# Editing an antibody Fv against a bacterial antibiotic biosynthesis monooxygenase

Target monooxygenase sequence: MTFWSMLTTKVDADAAASTIDVFVKRRCIEESAETIPGFRHGQLLQSTEDPGVLCVLCSWDDKASYQQWLDSPLRAAQFPDLQGINASDLVTGMFETVHDVAKP

Starting antibody Fv: VH: QVQLQQPGAELVKPGASVKMSCKASGYTFTRDRVTWVKQRPGQGLEWIGDILTDILFRNYNEKFKSKATLTVDTSSSTAYMQLRSLTSEDSAVYYCARRPRGLFSFTHPKDYWGQGTSVTVSS VL: DIVLTQSPVSLAVSLGQRATISCRASESLLNNSENRLYWYQQKPGQAPKLLIYRASNLESGIPARFSGSGSRTDFTLTIHPVEADDVATYYCQQSVNNPKTFGGGTKLEIK

Backbone model:
Amino acid sequence: MTFWSMLTTKVDADAAASTIDVFVKRRCIEESAETIPGFRHGQLLQSTEDPGVLCVLCSWDDKASYQQWLDSPLRAAQFPDLQGINASDLVTGMFETVHDVAKP
Amino acid sequence: QVQLQQPGAELVKPGASVKMSCKASGYTFTRDRVTWVKQRPGQGLEWIGDILTDILFRNYNEKFKSKATLTVDTSSSTAYMQLRSLTSEDSAVYYCARRPRGLFSFTHPKDYWGQGTSVTVSS
Amino acid sequence: DIVLTQSPVSLAVSLGQRATISCRASESLLNNSENRLYWYQQKPGQAPKLLIYRASNLESGIPARFSGSGSRTDFTLTIHPVEADDVATYYCQQSVNNPKTFGGGTKLEIK
């Protein structure tokens, strides 16, 4: 069953655009996709209700695949370049798909 | 009842390293912010850094970046701090604090503290 | 780094009276519509104990005679009425930017 990781942070609304730009230019999701065989899909999401709320939502073959990313030196190397995002606590979640529906 | 267990005292020699633990008991947390704080005798509090136990995201005070290493063993609910290249300036009490993080909320969680590990660096 | 300046360094207050402790920040602690300022109490040989979070919110289990106020750069911890159990050192702490920093502490005594 597909494994999901969710990382949500909140920044000041007027810092959201620059935070998104830093994250995208750093290629944070692209690096996981390129290096972790079990990576499936990833998105950076912005809340339509509060533009300062940003969420990284990724899917993986299994929990072990996500753990490979958590343990990766490439991931750790991203942290210094993301200092502006460290201003808020991160809200995190891990999920397994228990029911899956796709439009034909 | 949530409790954080830290070793009470460590006596170490200059130049050595020490690794101290912060173990949560009475509750299973997989999603904590674990914070480490230094306090030298008769002095104030100094933030060393923190680690998010589920995603291993680490923040260090630049002052301690070459001194301290933060790690986690999630299977035992234990966080660790290693101090290297010890000098007399490292003689202090080191506290850990654990703050559980919400799944869908940025609300303030409870703040739990260990009783501290007293490190004495002497020849 | 954000510098937190506490005043006074120490104070002596009679039982039943009001103690007022100031914390001034070198830059605003307002972040995402919250003042990220915390007040801790520490007794000798004990870990710090959280009293007030985000400037004005009373932590669970803390007596209502503790209160916090202020915004942006100027914050106050008030203890009223002061009781003998309140003999301790009080620290403010900011968590808006890394490194997280503490004030220098204010020692409260009963006169």
């Amino acid at each position: 069953m597909t494994f999901w990781s969710m990382l949500t942070t909140k920044v000041d609304a007027d810092a959201a655009a620059s935070t998104i730009d830093v994250f995208v230019k750093r290629r944070c999701i692209e690096e996981s996709a390129e290096t972790i065989p079990g990576f499936r899909h990833g998105q950076l999401l912005q809340s339509t209700e509060d533009p300062g709320v940003l969420c990284v939502l990724c899917s993986w073959d299994d929990k072990a695949s996500y753990q490979q990313w958590l343990d990766s030196p490439l991931r750790a190397a991203q942290f210094p370049d993301l200092q502006g995002i460290n201003a808020s606590d991160l809200v995190t979640g891990m999920f397994e798909t228990v029911h899956d529906v796709a439009k034909p | 009842q949530v409790q954080l267990q830290q070793p009470g005292a460590e006596l170490v020699k200059p130049g050595a390293s020490v690794k101290m633990s912060c173990k949560a008991s009475g509750y299973t947390f997989t999603r904590d912010r674990v914070t480490w704080v230094k306090q030298r005798p008769g002095q104030g509090l100094e933030w060393i850094g923190d680690i998010l136990t589920d995603i291993l995201f680490r923040n260090y005070n630049e002052k301690f970046k070459s001194k301290a290493t933060l790690t986690v063993d999630t299977s035992s609910s234990t966080a660790y701090m290693q101090l290297r290249s010890l000098t007399s300036e490292d003689s202090a009490v080191y506290y850990c604090a654990r703050r559980p993080r919400g799944l869908f909320s940025f609300t303030h969680p409870k703040d739990y503290w260990g009783q501290g590990t007293s490190v004495t660096v002497s020849s | 780094d954000i510098v937190l300046t506490q005043s006074p360094v120490s104070l002596a207050v009679s039982l039943g009276q009001r103690a007022t402790i100031s914390c001034r920040a070198s830059e605003s602690l307002l972040n995402n519509s919250e003042n990220r300022l915390y007040w801790y109490q520490q007794k000798p040989g004990q870990a710090p104990k959280l009293l007030i979070y985000r400037a004005s919110n009373l932590e669970s289990g803390i007596p209502a005679r503790f209160s916090g106020s202020g915004s942006r750069t100027d914050f106050t911890l008030t203890i009223h009425p002061v009781e003998a159990d309140d003999v301790a050192t009080y620290y403010c702490q900011q968590s808006v930017n890394n490194p997280k920093t503490f004030g220098g502490g204010t020692k409260l005594e009963i006169k």

The site spanned the target's helical residues Y66, Q67, L70, D71, R75 and F79, the loop from L82 to D89, and the strand from L90 to F95. Target M6, L7, K10 and D12 also bordered it.

Initially, heavy-chain R31, D54 and R101 hydrogen-bonded to target T92. Heavy-chain L52, I55, F57, F104 and F106 supplied nonpolar packing, and light-chain N32 lay against target K10 and V11. Numbering is sequential along each chain and follows no antibody scheme.

Nothing was tested in the laboratory, so all structures and effects on binding are model predictions.

## Heavy-chain N to I at position 59

Predicted binding after changing heavy-chain N to I at position 59 was greatly reduced from the starting design. N59, in CDR-H2, had made no steady target contact, and the variant had no reliable pose, so the contacts did not explain the loss. A branched, nonpolar side chain may have been a poor neighbor for the target loop around N86.

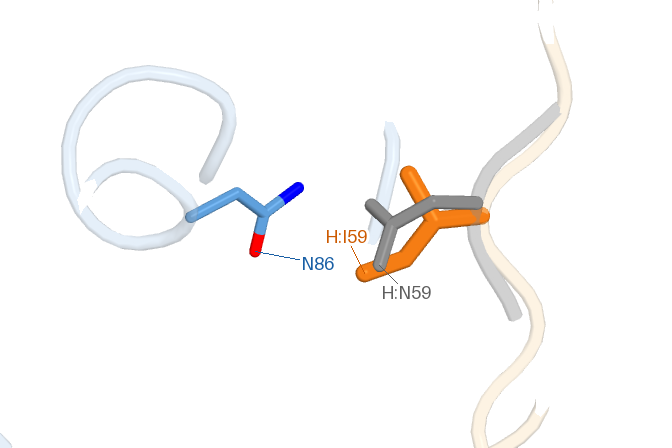
Heavy-chain N to I at position 59 near target N86, with the variant overlaid on the earlier pose, the old side chain gray, the new one orange and the target blue. Here and below, any dashes link polar atoms that lie close in one sampled model; a bond that most other predictions lack is treated as absent in the text.

## Heavy-chain R to Y at position 33 and F to L at position 57

With heavy-chain R to Y at position 33 and F to L at position 57 included, the binder was expected to fall far short of the starting design. R33 in CDR-H1 had only grazed target S88, while F57 in CDR-H2 had packed against target F79. The variant could not be placed with confidence. Losing an aromatic contact was a plausible cause, but neither edit was isolated.

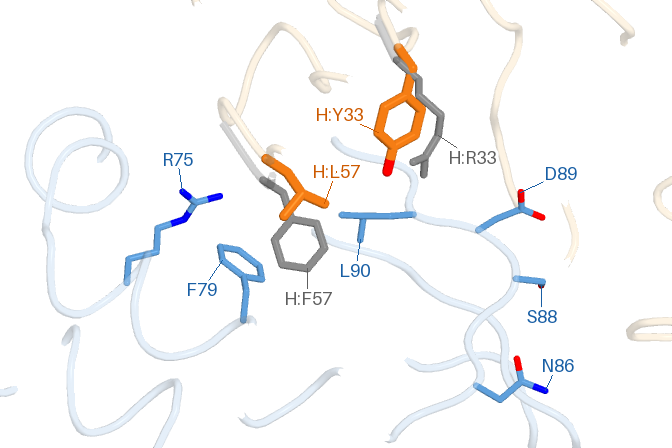
Heavy-chain R to Y at position 33 and F to L at position 57, with target R75, F79, S88 and L90.

## Light-chain S to A at position 95

When light-chain S to A at position 95 was introduced, predicted affinity held about level. Neither side chain made steady target contact from this CDR-L3 position, suggesting that the hydroxyl was dispensable. Elsewhere, heavy-chain F104 stopped packing on target M6. The starting design was kept.

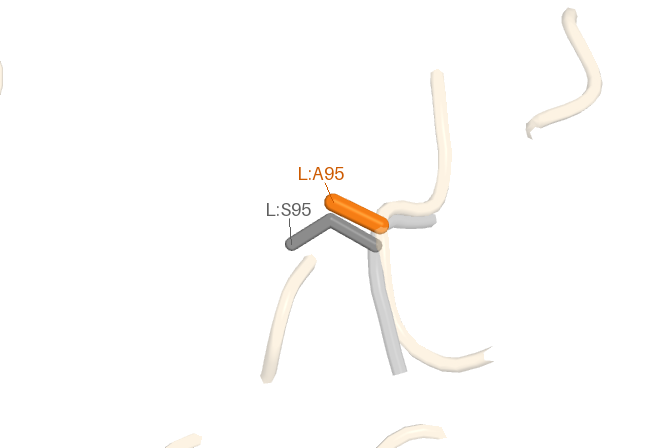
Light-chain S to A at position 95, with no target residue close enough to be drawn.

## Heavy-chain R to Y at position 31 and G to D at position 102

Owing to heavy-chain R to Y at position 31 and G to D at position 102, the modelled complex weakened sharply. R31 in CDR-H1 had hydrogen-bonded to the backbone of target T92, and G102 in CDR-H3 had brushed target V91 and T92. No dependable pose emerged. Tyrosine may have lost the hydrogen bond, or aspartate may have crowded a charge against the strand.

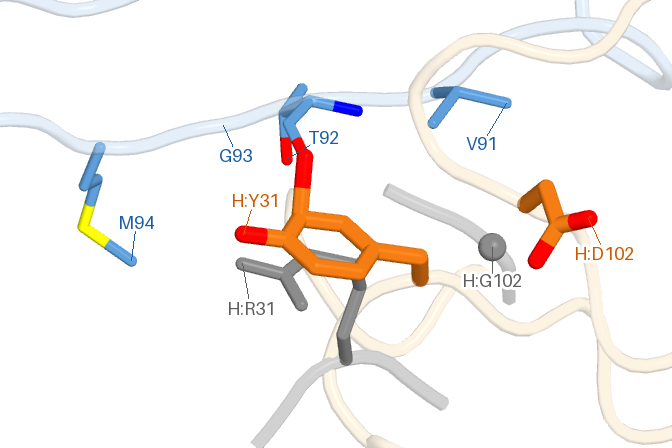
Heavy-chain R to Y at position 31 and G to D at position 102, with target V91 to M94.

## Heavy-chain R to L at position 31 and L to S at position 56

Computed binding after heavy-chain R to L at position 31 and L to S at position 56 was weaker, and the starting design remained the best design so far. The pose was again uncertain. Leucine's side chain could not reproduce the R31 hydrogen bond, and serine shortened a CDR-H2 residue that had lightly touched target Q67, L70, D71, R75 and F79. Both variants lacking R31 had fared poorly, although each carried a second edit.

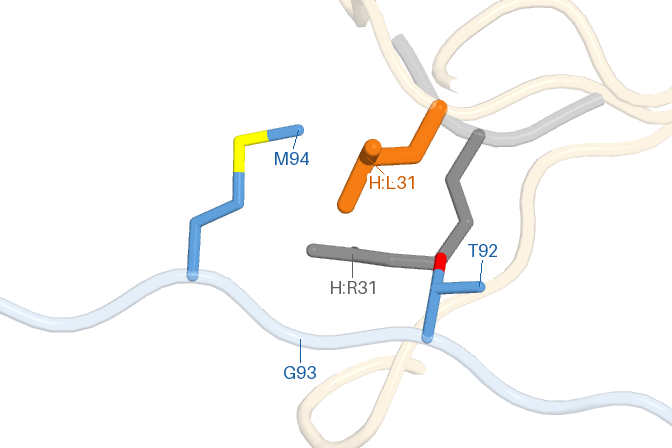
Heavy-chain R to L at position 31, with target T92, G93 and M94.

## Heavy-chain R to E at position 33

The predicted effect of heavy-chain R to E at position 33 was favorable, and this variant became the best design so far. Where arginine had scarcely reached target S88, glutamate packed against it and formed a hydrogen bond. The shorter side chain, a good acceptor for a serine hydroxyl, may have let the target loop settle closer. Consistent with that, heavy-chain L52 gained packing on target A87, heavy-chain F57 gained packing on target L90, and the heavy-chain R58 backbone bonded to target Q83.

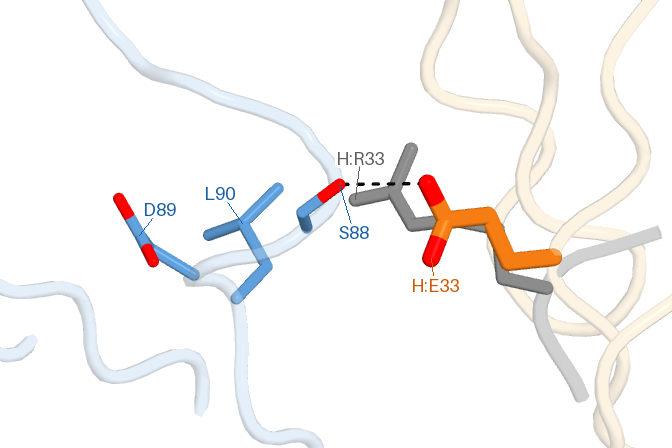
Heavy-chain R to E at position 33, with target S88, D89 and L90.

## Heavy-chain F to L at position 104

Binding after heavy-chain F to L at position 104 was predicted to improve, and the edit was carried forward. In the best design so far, F104 of CDR-H3 had made only glancing contact with target V91. Leucine packed on target M6 and F95, the patch that phenylalanine had occupied in the starting design. The smaller, more flexible side chain probably fitted this nonpolar surface more readily in the adjusted interface.

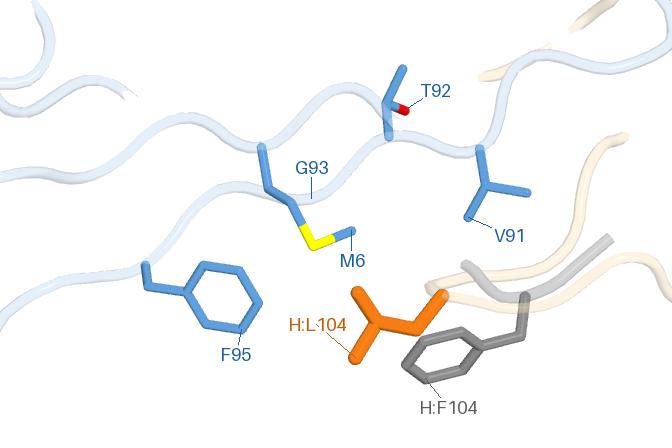
Heavy-chain F to L at position 104, with target M6, V91, T92, G93 and F95.

## Heavy-chain R to T at position 58 and light-chain N to L at position 98

With heavy-chain R to T at position 58 and light-chain N to L at position 98, the binder was expected to outbind the best design so far. Both edits were retained. T58 kept the hydrogen bond to target Q83, which used the binder's backbone and so needed no arginine. In CDR-L3, N98 had skimmed target Q83, I85 and N86, whereas L98 packed on N86. Closer packing may have outweighed a lost hydrogen bond between light-chain K100 and target N86, but the edits were not separated.

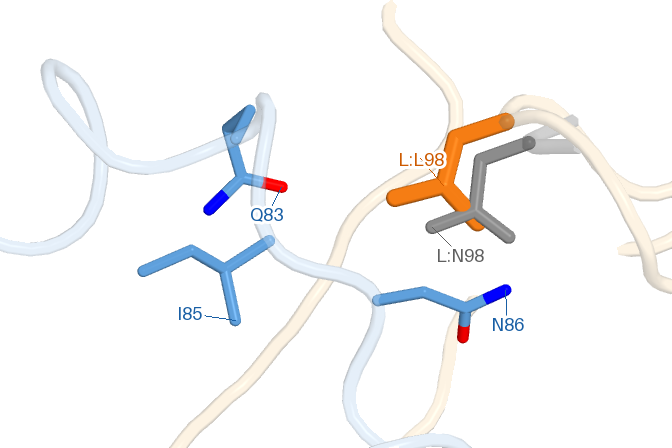
Light-chain N to L at position 98, with target Q83, I85 and N86.

## Heavy-chain L to W at position 52

When heavy-chain L to W at position 52 was introduced, predicted affinity fell steeply, and the edit was discarded. L52 in CDR-H2 had packed on target A87 and L90, while the tryptophan variant had no credible pose. Both residues are hydrophobic, so the likelier problem was an indole ring too large for the space.

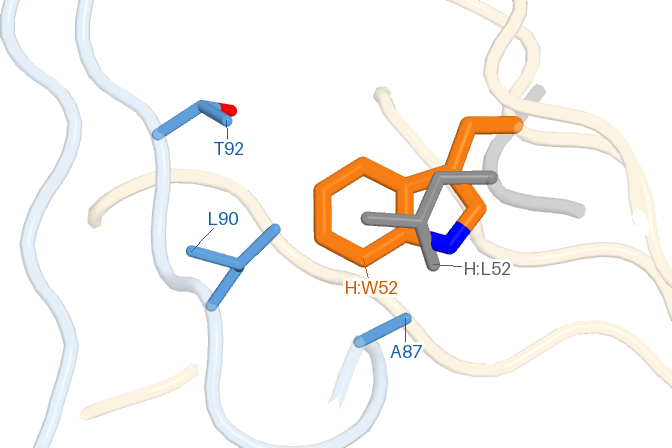
Heavy-chain L to W at position 52, with target A87, L90 and T92.

## Heavy-chain F to E at position 57 and light-chain R to Y at position 36

Owing to heavy-chain F to E at position 57 and light-chain R to Y at position 36, the complex was predicted to weaken severely. Neither edit was kept. F57 had by then nestled among target F79, L82, I85, A87 and L90, and R36 in CDR-L1 had formed a salt bridge with target D89. The variant's placement was unreliable. Burying a carboxylate in that hydrophobic pocket or removing the charge pair could each have been costly.

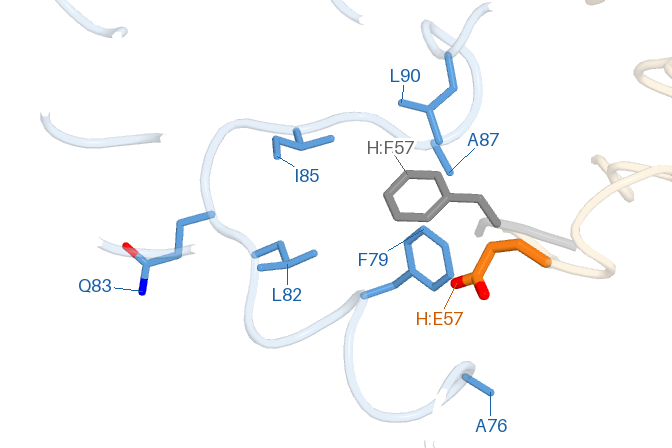
Heavy-chain F to E at position 57, with target F79, L82, I85, A87 and L90.

## Heavy-chain L to R at position 56

Modelled binding after heavy-chain L to R at position 56 was about the same, and the edit was not adopted. Leucine had lain loosely against target L70, D71 and F79, while arginine formed a salt bridge with D71. The cost of stripping water from the charges may have cancelled their attraction.

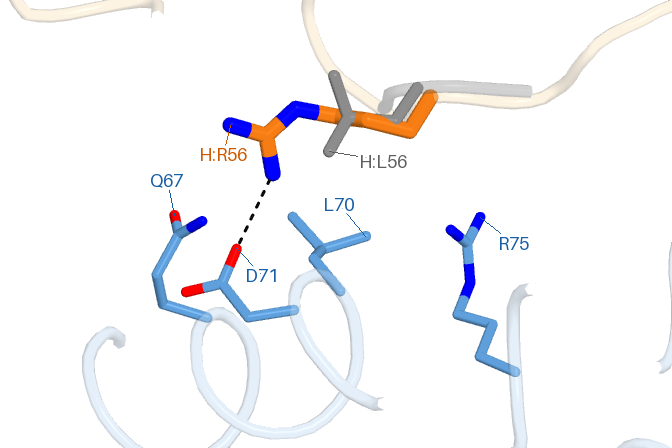
Heavy-chain L to R at position 56, with target Q67, L70, D71 and R75.

## Light-chain N to S at position 32

The computed effect of light-chain N to S at position 32 was roughly neutral, so asparagine stayed. N32 in CDR-L1 had packed on target K10, which the shorter serine only brushed. This packing apparently contributed little.

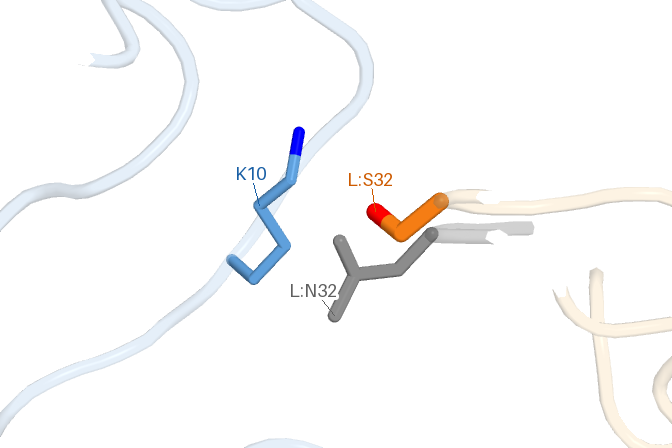
Light-chain N to S at position 32, with target K10.

## Heavy-chain L to Y at position 52 and F to N at position 57

Predicted binding after heavy-chain L to Y at position 52 and F to N at position 57 was much reduced, and both edits were dropped. The original residues had jointly covered target A87 and L90, and no trustworthy pose remained without them. Tyrosine may have been too bulky, as tryptophan had seemed, while asparagine offered a small polar group to a nonpolar pocket.

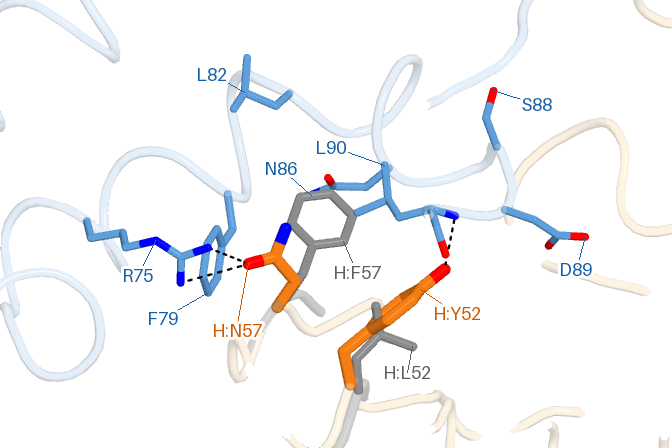
Heavy-chain L to Y at position 52 and F to N at position 57, with target F79, L82, S88 and L90.

## Heavy-chain D to K at position 54 and F to L at position 57

With heavy-chain D to K at position 54 and F to L at position 57, the binder was expected to trail the best design so far by a wide margin. The pose was unresolved, and neither edit was retained. Lysine replaced a CDR-H2 hydrogen-bond partner of target T92 with a longer side chain of opposite charge. Leucine stayed hydrophobic but may have underfilled the pocket beside target F79. Either could have caused the loss.

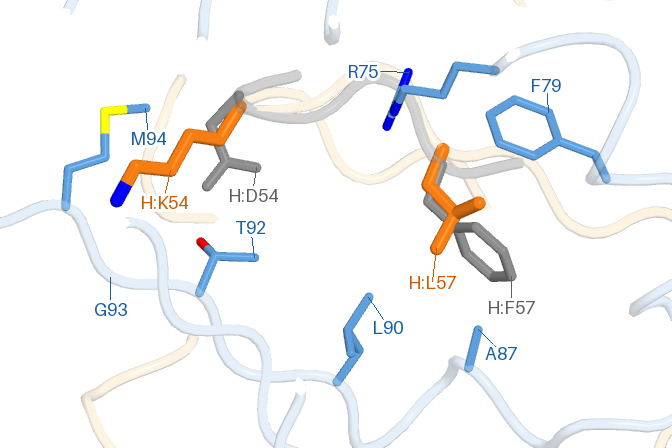
Heavy-chain D to K at position 54 and F to L at position 57, with target R75, F79, L90 and T92.

## Heavy-chain L to Y at position 56 and light-chain N to R at position 97

When heavy-chain L to Y at position 56 and light-chain N to R at position 97 were introduced, predicted affinity rose, and both were kept. Y56 packed on target L70, which leucine had only grazed, probably helped by its broad ring. In CDR-L3, N97 had lacked a steady partner, whereas the longer, positive R97 formed a salt bridge with target D12. Their individual contributions remained unknown.

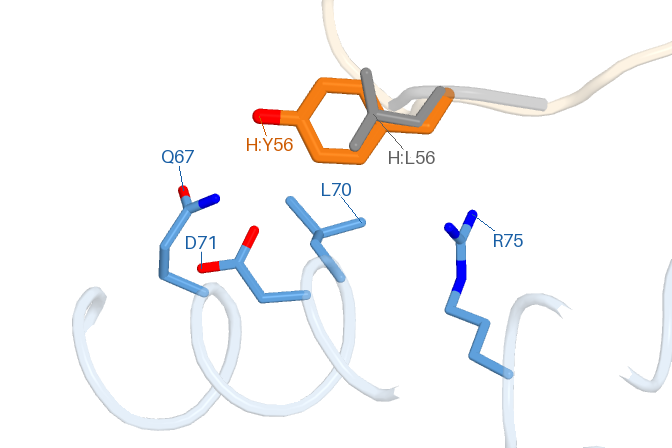
Heavy-chain L to Y at position 56, with target Q67, L70, D71 and R75.

## The best design overall

This last variant was the best overall, with a confidently modelled interface and far stronger predicted binding than the start. It carried heavy-chain E33, Y56, T58 and L104, and light-chain R97 and L98.

Final sequence: VH: QVQLQQPGAELVKPGASVKMSCKASGYTFTRDEVTWVKQRPGQGLEWIGDILTDIYFTNYNEKFKSKATLTVDTSSSTAYMQLRSLTSEDSAVYYCARRPRGLLSFTHPKDYWGQGTSVTVSS VL: DIVLTQSPVSLAVSLGQRATISCRASESLLNNSENRLYWYQQKPGQAPKLLIYRASNLESGIPARFSGSGSRTDFTLTIHPVEADDVATYYCQQSVRLPKTFGGGTKLEIK

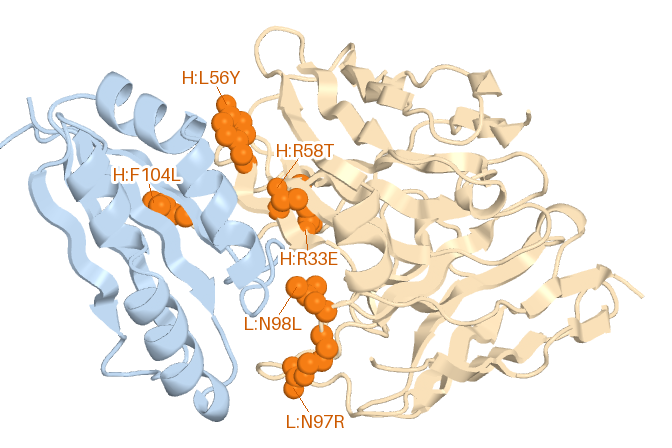
The final complex, with the target pale blue, the binder pale orange and the side chains that differ from the start as orange spheres.

## What the predictions favored for this target

The predictions favored a hydrophobic center, with heavy-chain F57 in the pocket formed by target F79, L82, I85, A87 and L90, and compact heavy-chain L52 beside it. Heavy-chain I55 and Y56 covered target L70, while heavy-chain L104 and F106 met target F95 and V91, respectively. Of these, only positions 52 and 104 showed a clear preference through a single edit, in both cases for leucine over an aromatic residue.

Around this center, the favored design placed hydrogen-bonding side chains: heavy-chain E33 at target S88, heavy-chain R31 and D54 at target T92, and heavy-chain R101 at the backbone of target L90. Heavy-chain N59, initially without a steady partner, ended up bonded to target Q83 and the backbone of I85 and A87. Light-chain L98 packed on target N86, and light-chain R36 and R97 paired with target D89 and D12, although the salt bridge tried at target D71 brought no predicted gain.

The predictions argued against large rings at heavy-chain position 52 and isoleucine at heavy-chain position 59. Replacing heavy-chain R31, D54 or F57 or light-chain R36, or putting aspartate at heavy-chain position 102, also looked risky, though these were tried only in paired edits.